The binder covers a largely helical surface of its target, an EthD domain-containing protein from Actinomycetes. Arginines line much of this surface, and beside them lies a hydrophobic patch formed by helix and strand residues. All structures and outcomes described here are computed predictions, untested by experiment.

Target sequence: MKLVILYTKPDDINAFEAHYGNVHIPLVEALPGLQRWNSARVTDAADGGEHTLHRITELHFTDPTSIQAALRSPQGRATGRDFRQIAPPGSRMFTATPGT

Starting binder sequence: DENLTEEELYDRAWRVLFRILRREARRRGEDDENATWLEAFLTLDAIEERYGVDGFRAVIALA

Predicted starting complex, target first:
Amino acid sequence: MKLVILYTKPDDINAFEAHYGNVHIPLVEALPGLQRWNSARVTDAADGGEHTLHRITELHFTDPTSIQAALRSPQGRATGRDFRQIAPPGSRMFTATPGT
Amino acid sequence: DENLTEEELYDRAWRVLFRILRREARRRGEDDENATWLEAFLTLDAIEERYGVDGFRAVIALA
Repeated sequence: MKLVILYTKPDDINAFEAHYGNVHIPLVEALPGLQRWNSARVTDAADGGEHTLHRITELHFTDPTSIQAALRSPQGRATGRDFRQIAPPGSRMFTATPGT
Repeated sequence: DENLTEEELYDRAWRVLFRILRREARRRGEDDENATWLEAFLTLDAIEERYGVDGFRAVIALA
């Protein structure tokens, strides 16, 4: 099970990246039950559809209950507050089942 | 109950909000519990940002 975060393009890419790496990621790494995470910057879209994505992050957990526990924890609250502060308008968060 | 920690207030507010949101989702024919938990998380974070800890008390009072 994974929590997927889509970040849209920020007004100041360098400031976003510095904060993301220096502040947000340490908060994410403190999440209880997190197995692993990965993140990548979006370079190009192969489609002509709607997209303004800048970064895709995936947080891997054992099951839906582990995600819920992480989100309810003090660490999850802190991560959520930071997400609200840095996520540009249109950013989204999903749950997903790996390999379906 | 006036001696509740912020963490206890948050946890109670989460339970109330989740129940409300799940009831609404089921009324729409939607029963994706994972989407409901995520909605509760984002909603409660927005409530805390606007109203602080008093927002948690207001959610609990909806019970």

The binder is a helical miniprotein of 63 residues. Its first helix lies against target Arg72 and Arg77, while its second crosses the hydrophobic patch and brings acidic side chains to target Arg77, Arg81 and Arg84. Each design makes one swap in the binder and is compared with the template, meaning the best design so far, initially the starting sequence.

Phe41Gln replaces a ring on the second helix that rests on target Leu71, Gly76 and Gly80. The swap is expected to reduce affinity. The model finds no reliable placement for this binder, perhaps because a flexible amide poorly covers the flat surface that the glycines leave open.

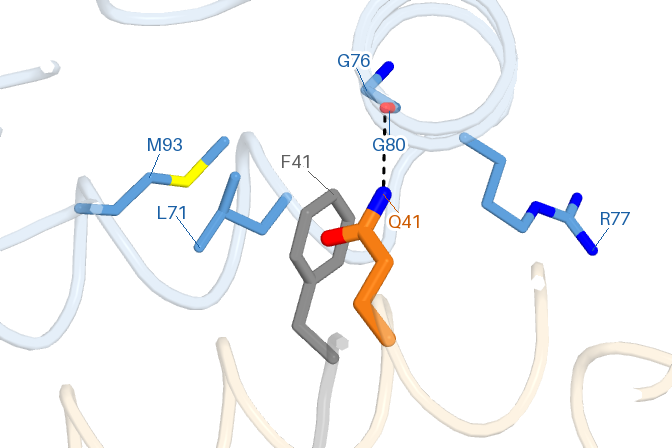
Phe41Gln near target Leu71, Gly76 and Gly80, with the old side chain gray, the new one orange and target residues blue. The close-ups each come from a single predicted structure, whose polar contacts are dashed; the description keeps to bonds found in a majority of the models.

Phe41Thr puts a short, branched side chain in place of the same ring over target Leu71 and the glycines. By the model, this design is less likely to bind. Its position on the target is uncertain, and threonine probably lacks the reach and hydrophobic area of phenylalanine.

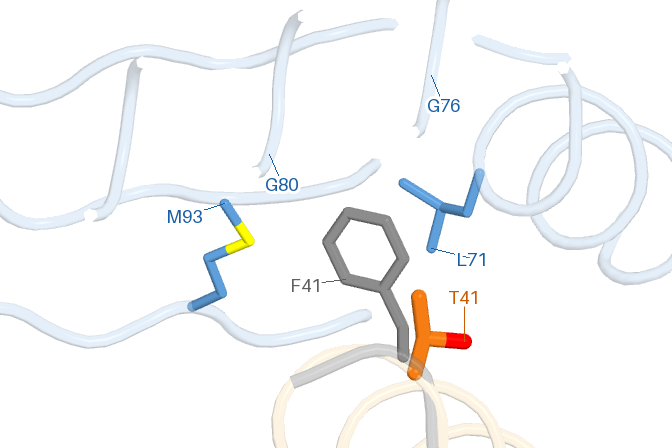
Phe41Thr with target Leu71, Gly76, Gly80 and Met93.

On the first helix, Tyr10Arg changes a residue that lies against target Arg72 and Arg77. This is predicted to destabilize the complex. No dependable binding arrangement emerges. An aromatic ring can pack well against arginines, and losing it while adding positive charge is a plausible cause.

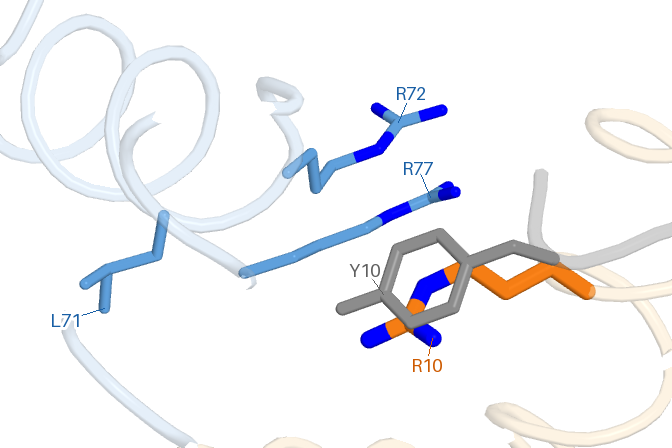
Tyr10Arg beside target Leu71, Arg72 and Arg77.

Phe56Leu alters a third-helix residue that only grazes target Arg77. The swap is predicted to diminish binding, and the binder's placement becomes unclear. So marginal a contact does not explain the result, though the ring might support the binder's own fold.

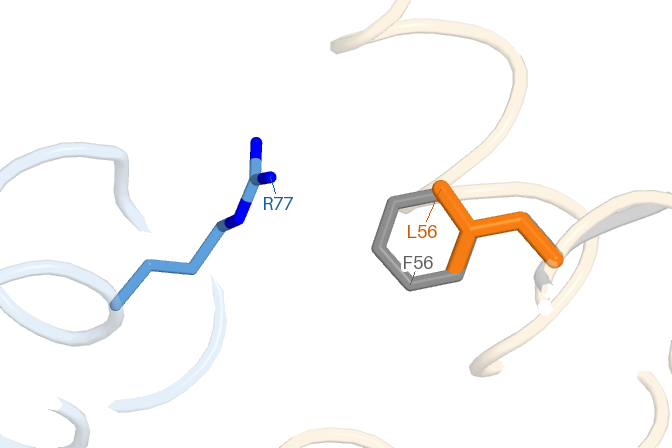
Phe56Leu, overlaid on the template's pose, near target Arg77.

Glu48Asp shortens a second-helix acid that forms salt bridges with target Arg77 and Arg81. Predicted affinity is about the same, so the template stays. Asp48 keeps both bridges and packs against Arg81, with small contact shifts elsewhere. Either length of acid appears to serve.

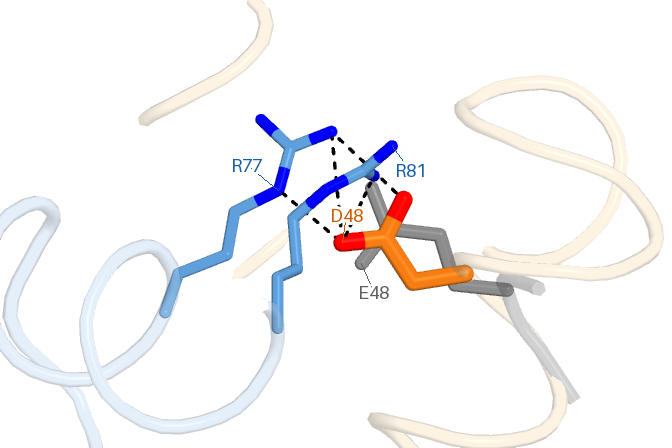
Glu48Asp with target Arg77 and Arg81.

Tyr10Glu substitutes an acid for the ring lying on target Arg72 and Arg77. Reduced affinity is expected, and the model cannot settle the binder on the target. Complementary charge apparently does not make up for the packing that tyrosine provides.

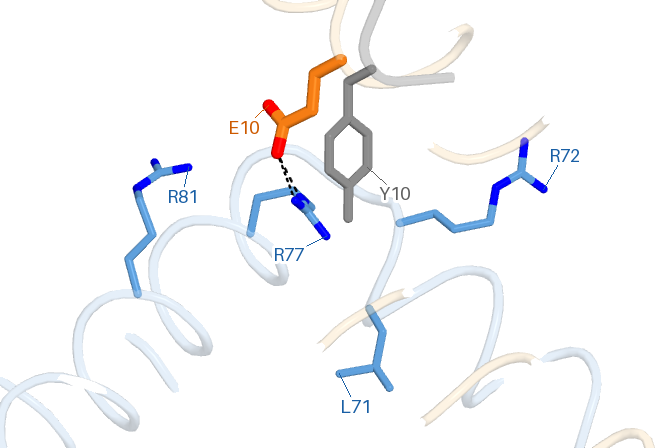
Tyr10Glu among target Leu71, Arg72, Arg77 and Arg81.

Glu6Asp trims an acid early in the first helix that pairs with target Arg77. The predicted stability of the complex is essentially unchanged, and the swap is not kept. Asp6 makes no consistent target contact, which suggests that this salt bridge contributes little.

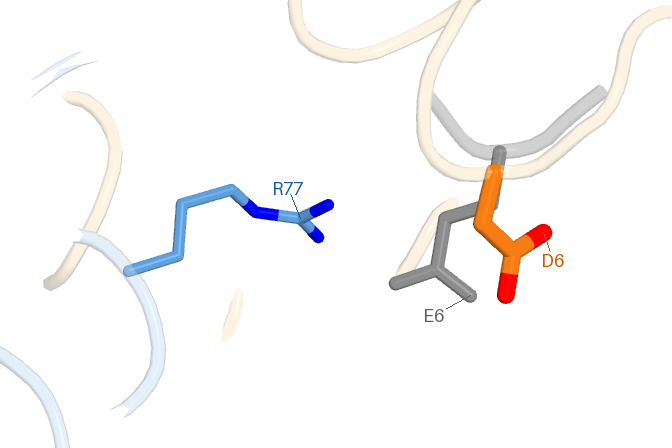
Glu6Asp near target Arg77.

Glu49Lys reverses the charge of a second-helix residue that packs and forms a salt bridge with target Arg84. The model rates this design about as likely to bind as the template, which is retained. Lys49 still lies against Arg84 despite the like charge, and a few contacts shift elsewhere. Binder Asp45, which also pairs with that arginine, may be sufficient.

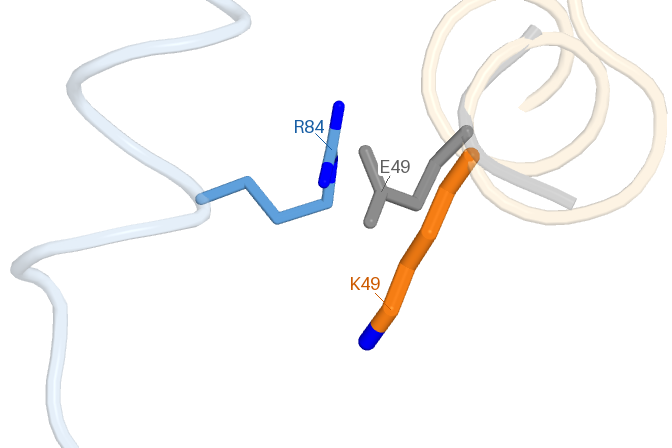
Glu49Lys beside target Arg84.

Glu48Ile exchanges the acid bridging target Arg77 and Arg81 for a hydrophobic side chain. The predicted effect is to destabilize the complex, with no trustworthy pose to inspect. Since aspartate is tolerated here, the loss of negative charge is the likely cause.

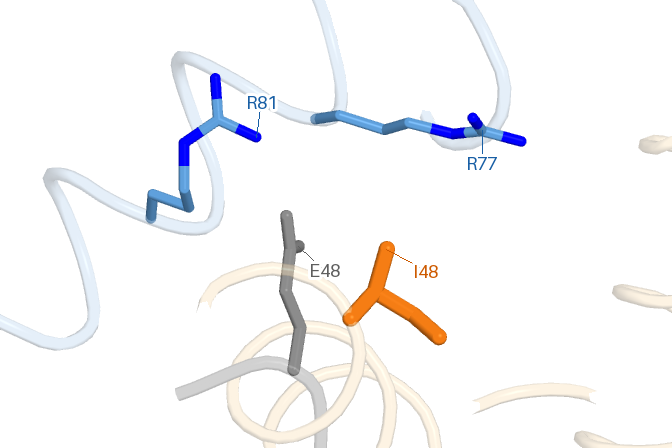
Glu48Ile with target Arg77 and Arg81.

Phe41Asn places a small amide where the ring meets target Leu71, Gly76 and Gly80. Binding is predicted to diminish. The binder has no well-defined position, and as with glutamine, a polar group seems a poor match for this patch.

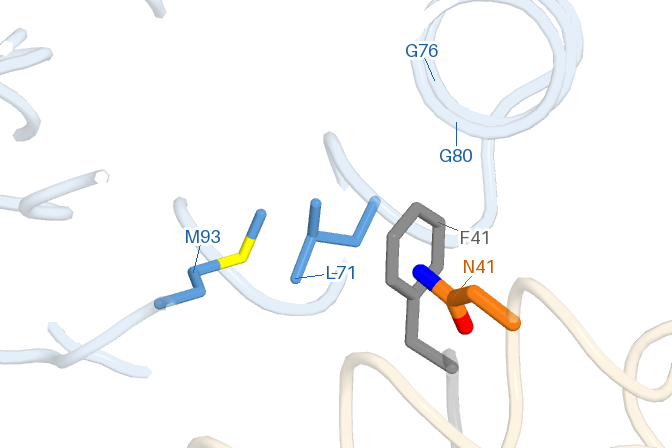
Phe41Asn near target Leu71, Gly76, Gly80 and Met93.

Glu6Gly removes the side chain that reaches from the start of the first helix to target Arg77. Expected affinity hardly moves, and the template stands. Gly6 only brushes Arg77, another sign that the bridge from this position is dispensable.

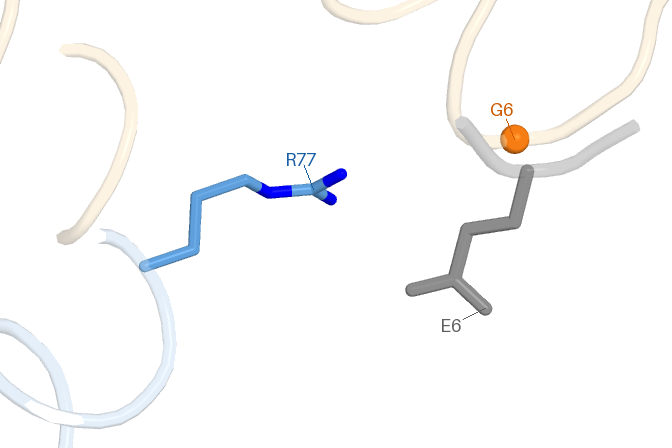
Glu6Gly and target Arg77.

Phe41Glu brings a negative charge to the ring's site on target Leu71, Gly76 and Gly80. The model makes this design less likely to bind and cannot place it with confidence. Despite the arginines nearby, the site probably needs a large nonpolar group, and burying an acid is generally costly.

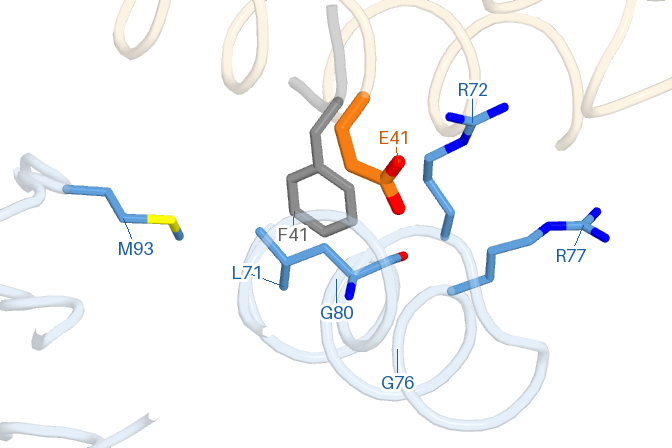
Phe41Glu among target Leu71, Arg72, Gly76, Arg77 and Gly80.

Tyr10Val sets a small hydrophobic residue in place of the ring against target Arg72 and Arg77. The swap is expected to reduce affinity, and the docking is unresolved. Together with the arginine and glutamate designs, this points to a need for a broad aromatic face.

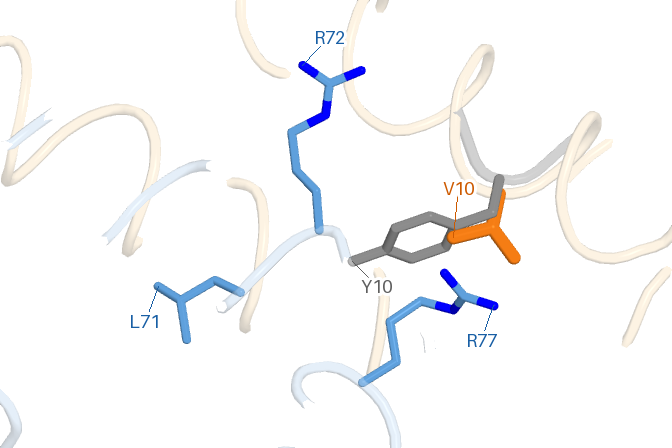
Tyr10Val with target Leu71, Arg72 and Arg77.

Glu7Asp shortens a first-helix acid that has only glancing contact with target Pro74 and Arg77. It is predicted to boost binding, and this design becomes the template. Asp7 sits against Pro74 and forms a salt bridge with Arg77. Elsewhere, binder Tyr10 gains a hydrogen bond to the backbone of target Leu71, while binder Arg15 and Phe41 gain packing with target Arg72 and Met93, respectively. Those changes also occur in neutral designs, so the contacts of Asp7 itself are the likelier explanation.

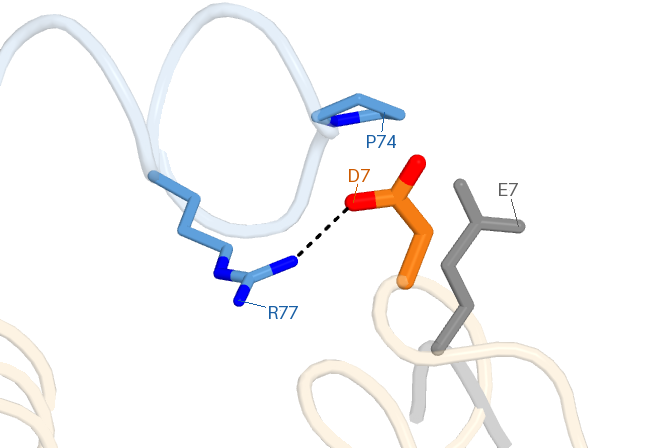
Glu7Asp beside target Pro74 and Arg77.

Trp37Met replaces a bulky second-helix residue that, in the template, touches target Pro64, Ile67, Gln68, Leu71 and Thr95. The swap is expected to enhance affinity greatly and is carried forward with Asp7. Met37 keeps the contacts with Ile67, Gln68 and Leu71 and gives up the others. A slim, flexible side chain may fit this target helix more comfortably than a rigid indole, even though it touches less of the target.

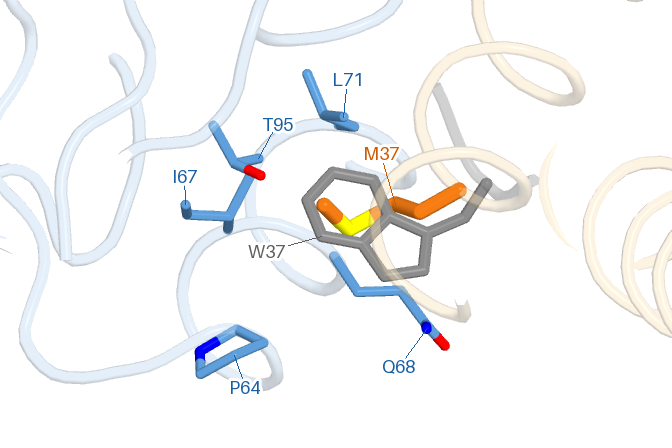
Trp37Met with target Pro64, Ile67, Gln68, Leu71 and Thr95.

Asp11Tyr trades a first-helix acid, paired with target Arg72, for an aromatic ring. This is predicted to destabilize the complex severely, so the template keeps Asp11. No reliable pose remains. The lost salt bridge, the added bulk or both could be responsible.

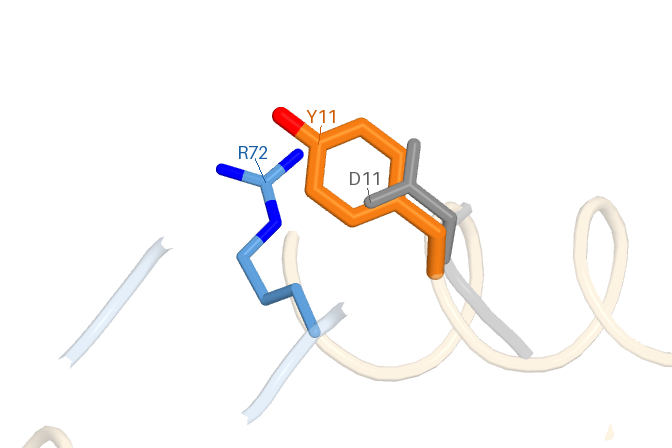
Asp11Tyr, overlaid on the template's pose, near target Arg72.

Trp14Phe puts a smaller ring at a first-helix position that contacts target Gln68 and Arg72. By the model, this design is more likely to bind, and Phe14 joins Asp7 and Met37 in the template. The new ring stays against Arg72 and meets target Leu71 instead of Gln68, plausibly a better partner for a wholly nonpolar side chain.

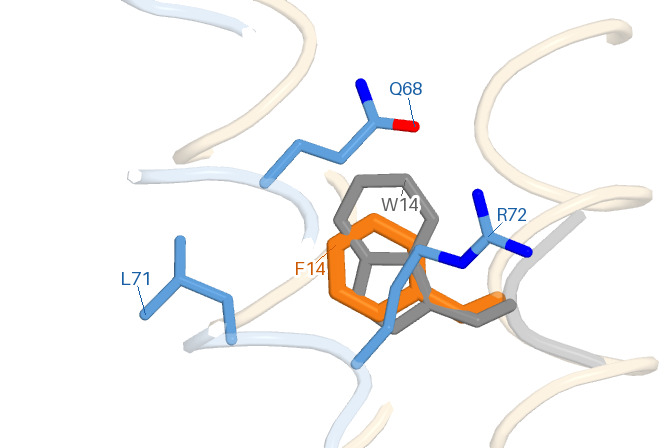
Trp14Phe among target Gln68, Leu71 and Arg72.

Glu49Asp shortens an acid that now rests against target Arg84 without a salt bridge. Predicted binding holds about level, and the swap is not adopted. Asp49 keeps the packing and adds a bridge to Arg84, but as the lysine design also suggests, charge here seems to matter little.

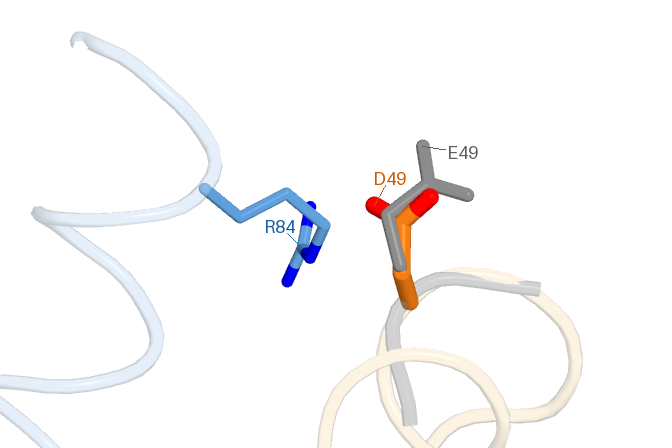
Glu49Asp beside target Arg84.

The best design overall is Glu7Asp + Trp14Phe + Trp37Met. Its interface is modelled with confidence, and it is predicted to be far more likely to bind than the starting design.

Its sequence: DENLTEDELYDRAFRVLFRILRREARRRGEDDENATMLEAFLTLDAIEERYGVDGFRAVIALA

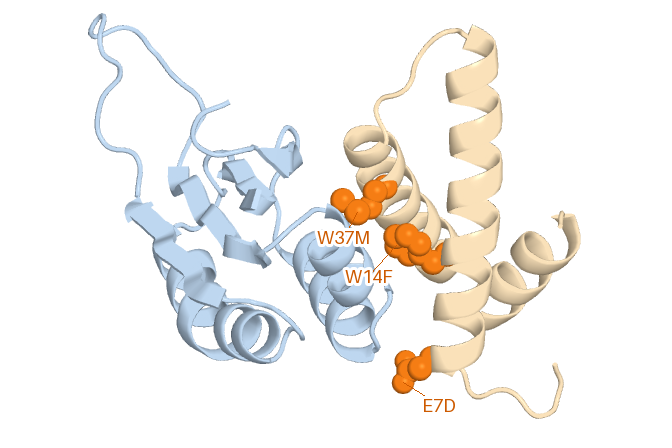
The whole final complex, with the target pale blue, the binder pale orange and the side chains of Glu7Asp + Trp14Phe + Trp37Met as orange spheres.

Against this target, the predictions favor a hydrophobic cluster around target Leu71, made of binder Phe14, Met37 and Phe41. Fit seems to count for more than size, since phenylalanine at 14 and especially methionine at 37 are preferred to tryptophan. Binder Leu38 extends the packing onto the target's strands, although no swap tests it. Along the arginines, the predictions favor a binder with tyrosine at 10, aspartate at 7 and 11, and either acid at 48.

Binder positions 6 and 49 tolerate the swaps tried, so a modelled salt bridge alone does not mark a position as important. The changes to avoid, by the model, are polar or charged residues at 41, loss of the ring at 10 or 56, and hydrophobic or aromatic replacements for the acids at 11 and 48.